# Sequence changes in a minibinder against a Burkholderiales VRR-NUC domain-containing protein

The binder covered a surface of the Burkholderiales VRR-NUC domain-containing protein made up of an exposed strand edge, neighboring helices and a glycine-containing loop. In the starting design, a 77-residue minibinder, the second strand paired with that edge, while the first helix lay across the loop and one of the target helices. All structures and binding effects described here were computed, and none was tested experimentally.

Target sequence: MRDVEHAMQAAFVRWTSVCRIPEIELSHAVPNGGQRSKATAGRLKAEGVKPGVPDWQWPVARGGYIGLAIEFKSPGEGPTKEQRDRINALQMAGWLAVLCWDWEAASRVVKGYAGMIKLEFS

Starting binder sequence: EDEDEDENIIELENKKGKKVKIINKGGKKKDKKKISKIKLETLVLVAIEAAKDGDFKVKASPKIKKLYEKLKKKLKQ

The two are predicted to dock like this:
């Protein structure tokens, strides 16, 4: 369950460390889950941590989008309401959002995105 | 739920149950925006790449499926 999703994301992240795609080092994971003490959860909320944020984000502009967001899902699971709401909001802001049920497909998503036209900022 | 009228959703699934869902919901109800041509092409090209080597079936609106097949053929040339 959660162990499957963790293993999937960890394998993906290991792949990003060797894929040699330009700017991949600008990507980051977002720690969305895990059990936390009440005090820790309150502190993180006060610091702006939000539920439903995609697991992995690559804030580089390609192909008309300002960034790529990937949510990993265990077999048989779909996105929660909070995840759907956040994904929709990111899309309205210009992100490409993708749900992946395996890490190798996620790696191909990254390759496809990376090959799109890069926007230049003046 | 019901008819997800967001025609810009592309679902990929293969015989092994591996799935990818590419979401770009532009122009809904009050904010009806047409997805730009470059964004639509990017969406479809990313889907094509994601489906490589996997015998994925594509579920998308007829418009998106036609573009998918068109671009896929171009890439083979």
């Amino acid at each position: 369950m959660r162990d499957v999703e963790h293993a999937m994301q960890a394998a993906f992240v290991r792949w990003t460390s060797v894929c040699r795609i330009p700017e991949i080092e600008l990507s980051h994971a977002v720690p969305n889950g895990g059990q936390r003490s009440k005090a820790t959860a309150g502190r993180l909320k006060a610091e702006g941590v939000k539920p439903g944020v995609p697991d992995w984000q690559w804030p580089v502009a390609r192909g008309g989008y300002i960034g790529l967001a990937i949510e990993f899902k265990s077999p048989g699971e779909g996105p929660t309401k909070e995840q759907r709401d956040r994904i929709n909001a990111l899309q309205m802001a210009g992100w490409l959002a993708v749900l992946c049920w395996d890490w190798e497909a996620a790696s191909r998503v990254v390759k496809g995105y990376a090959g799109m036209i890069k926007l230049e900022f003046s | 739920e019901d008819e997800d009228e967001d025609e810009n959703i592309i679902e990929l699934e293969n015989k092994k149950g591996k799935k990818v869902k590419i979401i770009n919901k532009g122009g809904k109800k009050k904010d009806k925006k047409k997805i730009s041509k470059i964004k639509l092409e990017t969406l479809v090209l990313v889907a094509i790449e994601a489906a490589k080597d996997g015998d994925f079936k594509v579920k998308a609106s007829p418009k998106i499926k036609k573009l998918y097949e068109k671009l896929k053929k171009k890439l083979k040339q």

Each candidate was made from, and compared with, the incumbent, meaning the best design up to that point. All changes were to the binder.

(1) The changes p.Asn24Gly + p.Phe56Tyr were predicted to improve binding. Asn24, in the binder's pairing strand, had rested against target Tyr65, whereas glycine only grazed target Tyr65, Gln91 and Leu96. In a binder loop, Tyr56 turned a marginal contact with target Arg108 into a hydrogen bond, presumably through its added hydroxyl. Binder Lys21 lost its contact with target Trp101. The new bond may have helped, but neither change was tested alone. This candidate became the incumbent.

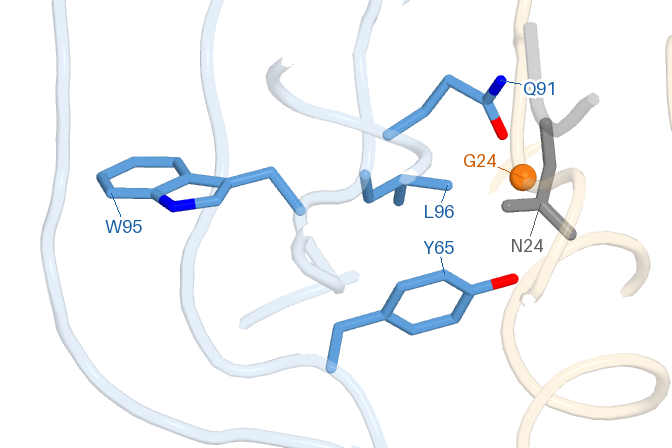
The p.Asn24Gly site with target Tyr65, Gln91, Trp95 and Leu96, showing the old side chain in gray, the new residue in orange and target residues in blue. Each close-up shows one of several predicted models, with close polar atoms joined by dashes; only those that persist from model to model count as bonds in the text.

(2) In the binder helix, p.Glu49Ser + p.Ala50Leu was predicted to be strongly deleterious. Ser49 exchanged packing against target Arg108 and Gly112 for a hydrogen bond to the Arg108 backbone. Leu50 pressed against target Ala105, Arg108 and Val109, but the hydrogen bonds to Arg108 from the binder's position 50 backbone and Tyr56 disappeared. Crowding by leucine was a possible cause, although the two changes were not separated. Both were discarded.

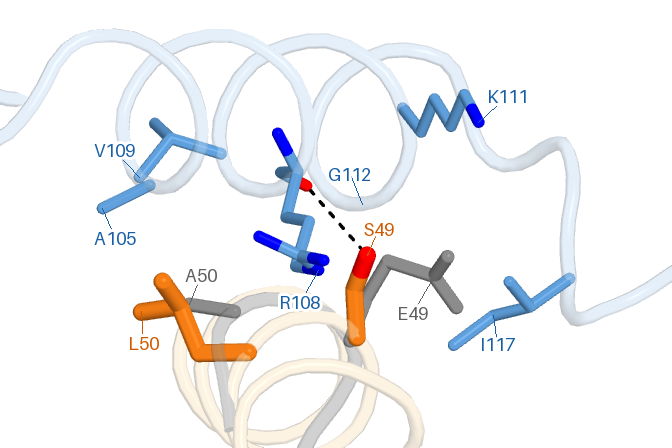
The p.Glu49Ser + p.Ala50Leu sites with target Ala105, Arg108, Val109 and Gly112.

(3) The pair p.Lys21Met + p.Lys25Thr was predicted to be neutral. In the binder strand, Met21 kept lysine's backbone pairing and packing with target Leu99, while Thr25 replaced packing against target Gln91 with a hydrogen bond to its backbone. The preserved pairing may explain the tolerance. The incumbent was retained.

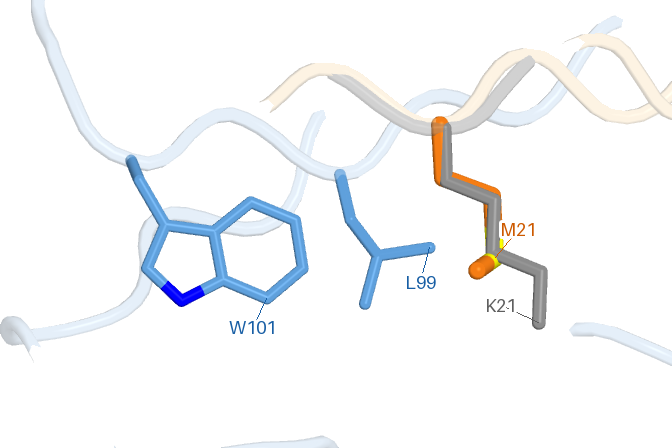
The p.Lys21Met site with target Leu99 and Trp101.

(4) The strand change p.Val20Lys was predicted to impair binding severely. Valine had lightly touched a largely nonpolar target patch that included Val98, Cys100, Ala105 and Val109; of these, lysine reached only Ala105. Binder Ala50 and Tyr56 lost their hydrogen bonds to target Arg108, which formed a salt bridge with binder Glu49. A long, charged side chain probably suited the patch poorly, and the change was dropped.

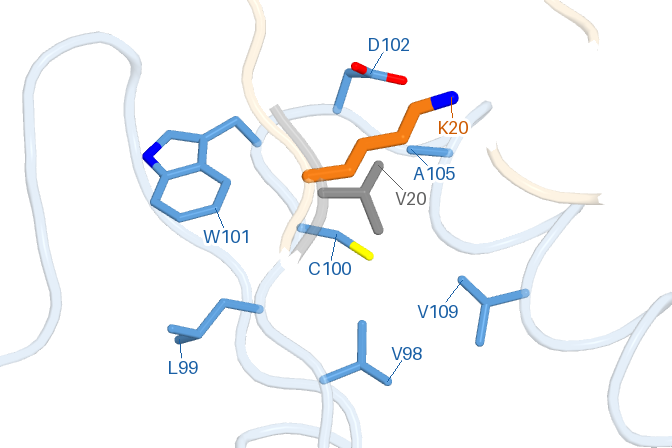
The p.Val20Lys site with target Val98 through Asp102, Ala105 and Val109.

(5) For p.Lys21Pro, the predicted effect was strongly deleterious. Proline lacks the amide hydrogen used in strand pairing, and it lay against target Cys100 and Ala105 instead of bonding to Leu99. The binder shifted so that its Ile22 paired with target Leu99, and the backbone bonds from binder Lys19 and Ile23 to target Trp101 and Ala97 were lost. The strand had apparently slipped out of register. Lys21 was kept.

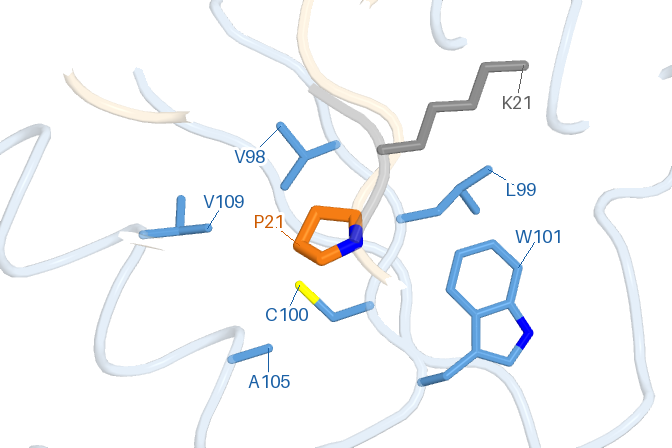
The p.Lys21Pro site with target Leu99, Cys100, Trp101 and Ala105.

(6) The candidate carrying p.Ile23Asn was predicted to leave binding essentially unchanged. Like isoleucine, asparagine paired with the backbone of target Ala97 and lay against target Gln91, to which its own backbone now also hydrogen-bonded. This strand position seemed to depend more on its main chain than on a hydrophobic side chain. The change was not adopted.

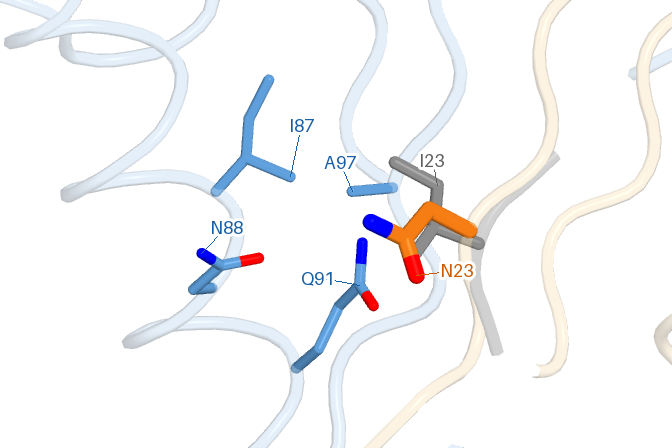
The p.Ile23Asn site with target Ile87, Asn88, Gln91 and Ala97.

(7) On its own, p.Ala50Ile was predicted to impair binding greatly. Isoleucine contacted target Arg108 and Val109, but the backbone hydrogen bond to Arg108 was lost, as was the bond from binder Tyr56. Binder Val46 also lost its packing with target Leu96 and Tyr113. This single change suggested that a bulky residue here kept the two helices from seating closely. The incumbent stood.

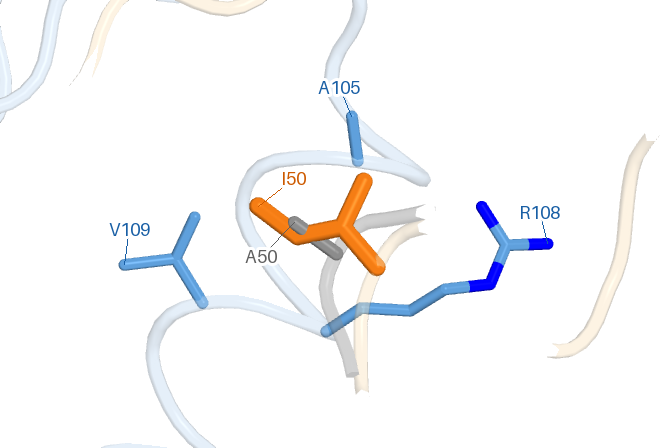
The p.Ala50Ile site with target Ala105, Arg108 and Val109.

(8) The helix change p.Lys39Arg was predicted to be beneficial. Arginine made the same contacts as lysine, lying against target Gly64 and Tyr65 and bonding to Tyr65 through its backbone, so the local contacts did not explain the gain. Elsewhere, binder Glu7 acquired a hydrogen bond to target Gln91, and binder Ile35 and Leu43 met target Gly64 and Leu96, respectively. The broader guanidinium group may have let the helix settle better while conserving the charge. This candidate became the incumbent.

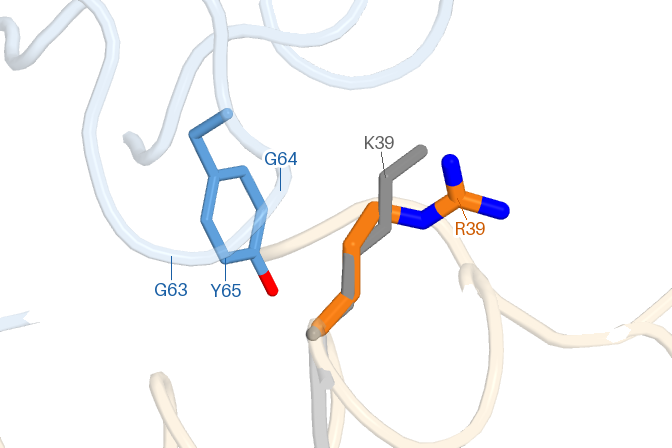
The p.Lys39Arg site with target Gly63, Gly64 and Tyr65.

(9) A strongly deleterious effect was predicted for p.Val20Ala. The shorter side chain no longer reached from the binder strand to target Val98, Ala105 or Val109, and the contacts of binder Ile35 and Leu43 were also lost. Together with the lysine result, this implied that valine supplied useful nonpolar volume despite its light contacts. Val20 was kept.

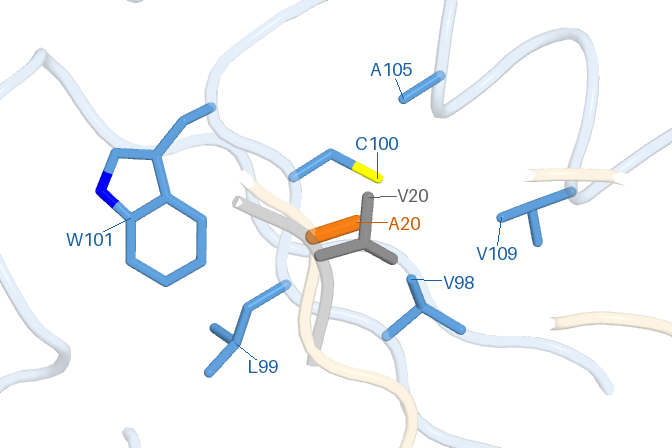
The p.Val20Ala site with target Val98 through Trp101, Ala105 and Val109.

(10) With p.Leu45Met, binding was predicted to stay about the same. Both side chains extended from the binder helix to target Met116, consistent with a site that accepted either of two similarly sized hydrophobic residues. The incumbent was unchanged.

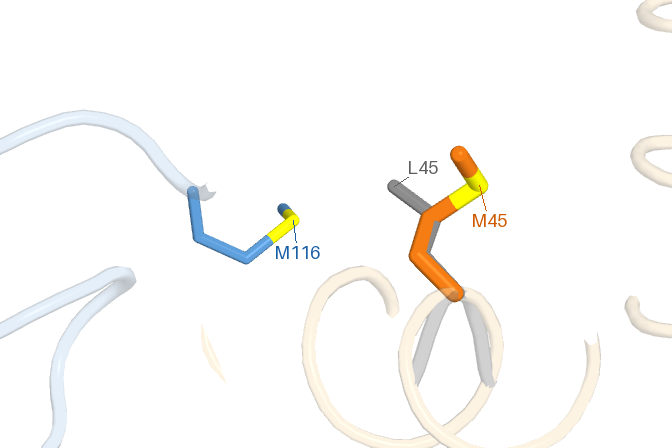
The p.Leu45Met site with target Met116.

(11) The change p.Ile22Arg was predicted to impair binding severely. Isoleucine had nestled against target Leu96 and Val98, whereas arginine paired with target Leu99 in a shifted arrangement. Binder Gly24 now paired with target Ala97, and binder Lys19 lost its backbone bond to target Trp101. The cost of placing a charge on a hydrophobic surface probably displaced the strand. The candidate was set aside.

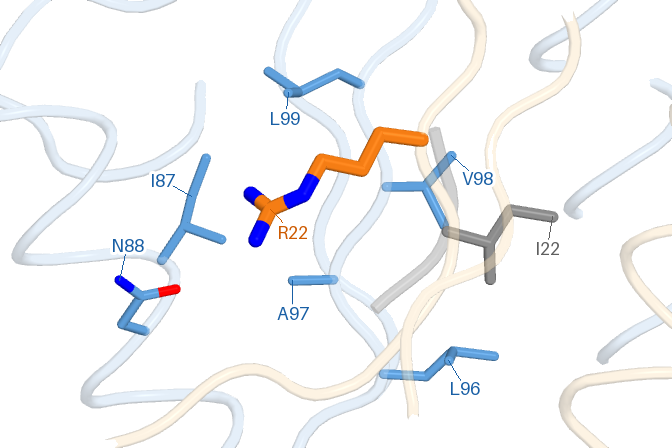
The p.Ile22Arg site with target Leu96, Ala97, Val98 and Leu99.

(12) In the binder helix, p.Thr42Glu was predicted to be deleterious. Glutamate preserved the packing against target Gly63, Tyr65 and Met116, but hydrogen-bonded to the backbone of Gly64 rather than Gly63. Binder Ile35 lost its contact with that loop, and hydrogen bonds around target Gln91 rearranged. The short, uncharged threonine seemed to fit the loop better and was retained.

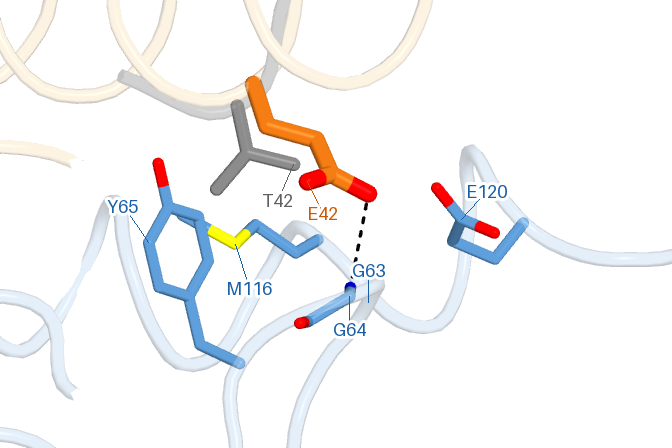
The p.Thr42Glu site with target Gly63, Gly64, Tyr65 and Met116.

(13) Together, p.Glu49Gln + p.Ala50Leu were predicted to impair binding greatly. Gln49 lay against target Lys111 and Gly112, having left Arg108, and Leu50 contacted target Ala105 and Arg108 without alanine's backbone hydrogen bond. As in the other candidates with a large residue at position 50, binder Tyr56 lost its bond to target Arg108 and binder Val46 left target Leu96. The recurrence pointed to crowding, though Gln49 may have contributed. Neither change was kept.

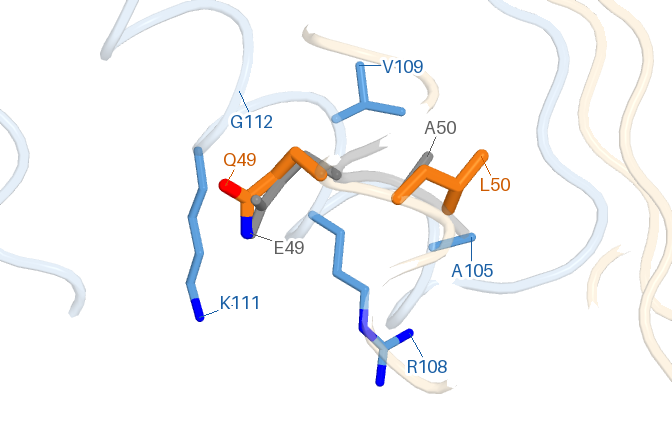
The p.Glu49Gln + p.Ala50Leu sites with target Ala105, Arg108, Lys111 and Gly112.

(14) The prediction for p.Lys21Val was neutral. Valine, which generally suits strands, maintained the backbone pairing and packing with target Leu99. It also reached target Trp101, with no evident benefit, and was not carried forward.

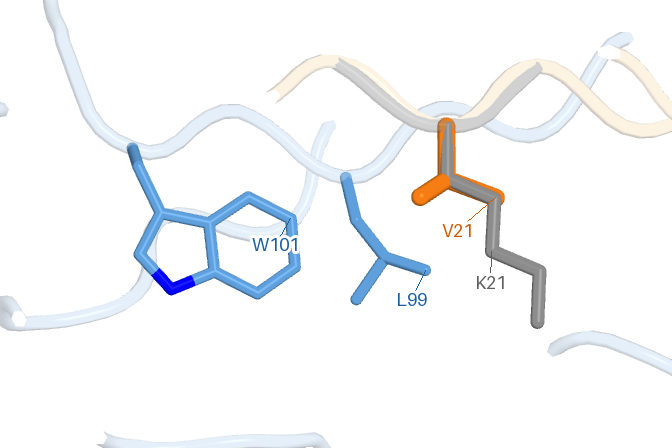
The p.Lys21Val site with target Leu99 and Trp101.

(15) The strand changes p.Lys19Leu + p.Lys21Leu were predicted to be highly deleterious. The lysines had paired with the backbones of target Trp101 and Leu99, and both bonds vanished. Leu19 instead contacted target Val98, Cys100 and Val109, and Leu21 met target Val98. The leucines may have drawn the strand toward this nonpolar patch at the expense of pairing, but their separate roles were unresolved. The incumbent remained.

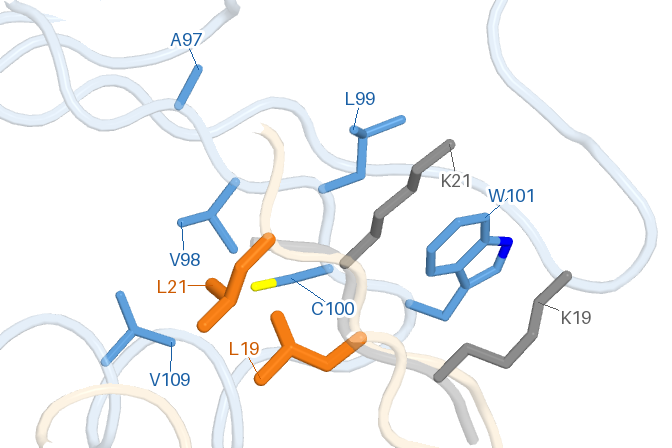
The p.Lys19Leu + p.Lys21Leu sites with target Ala97 through Trp101 and Val109.

(16) Combining p.Lys21Phe + p.Leu43Pro was predicted to impair binding. In the binder strand, Phe21 kept its pairing with target Leu99 and added contact with target Trp101. In the binder helix, Pro43 touched target Tyr65 as well as Leu96, while binder Ile35 lost target Gly64. Proline's tendency to distort helices offered a plausible explanation, but neither change was isolated. Both were dropped.

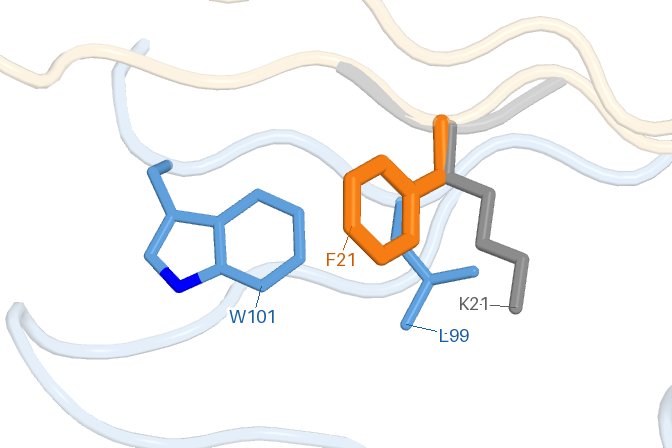
The p.Lys21Phe site with target Leu99 and Trp101.

(17) The helix changes p.Glu49Asp + p.Ala50Ser were predicted to be neutral. Asp49 still contacted target Gly112 but no longer Arg108, and binder Val46 lost its contact with target Gly112. Ser50 preserved the backbone hydrogen bond to target Arg108, supporting the inference that small size mattered at this position. The incumbent was retained.

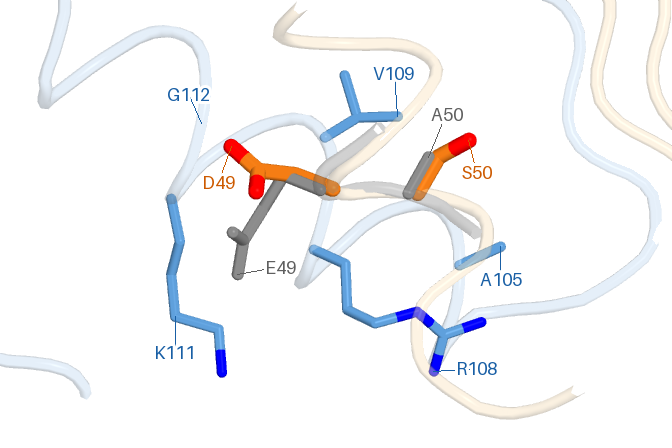
The p.Glu49Asp + p.Ala50Ser sites with target Ala105, Arg108, Val109 and Gly112.

The best design overall was candidate 8, carrying p.Asn24Gly + p.Lys39Arg + p.Phe56Tyr. These changes were predicted to improve binding greatly over the starting design, and the interface was modeled with confidence.

Final binder sequence: EDEDEDENIIELENKKGKKVKIIGKGGKKKDKKKISKIRLETLVLVAIEAAKDGDYKVKASPKIKKLYEKLKKKLKQ

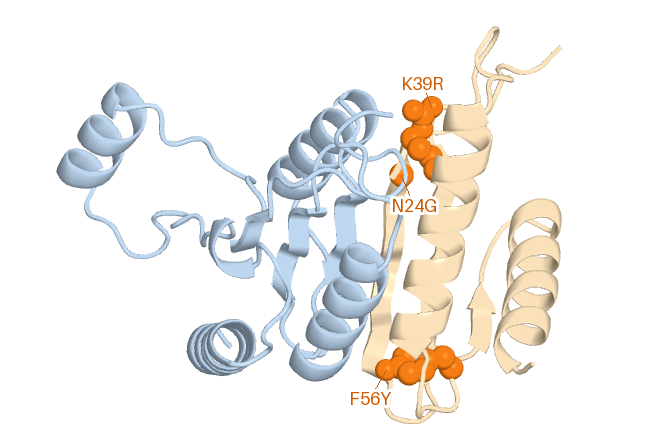
The final complex, with the target in pale blue, the binder in pale orange and the side chains that differ from the start as orange spheres.

Overall, the predictions favored a binder strand held in register, with positions 19, 21 and 23 paired to the backbones of target Trp101, Leu99 and Ala97. Between them, binder Val20 and Ile22 supplied branched hydrophobic side chains for the target's nonpolar surface. Binder position 21 tolerated methionine or valine, and position 23 asparagine.

Along the binder helix, the models favored arginine at 39 and threonine at 42 against the target's Gly63 to Tyr65 loop, with Leu43 and Val46 providing nonpolar packing and either leucine or methionine serving at 45. Position 50 was best kept as small as alanine or serine, preserving hydrogen bonds to target Arg108 from its backbone and from binder Tyr56, which was favored jointly with Gly24. The predictions argued against positive charge at binder position 20 or 22, alanine at 20, proline at 21, glutamate at 42 and bulk at 50, as well as leucines at both 19 and 21 or Phe21 combined with Pro43.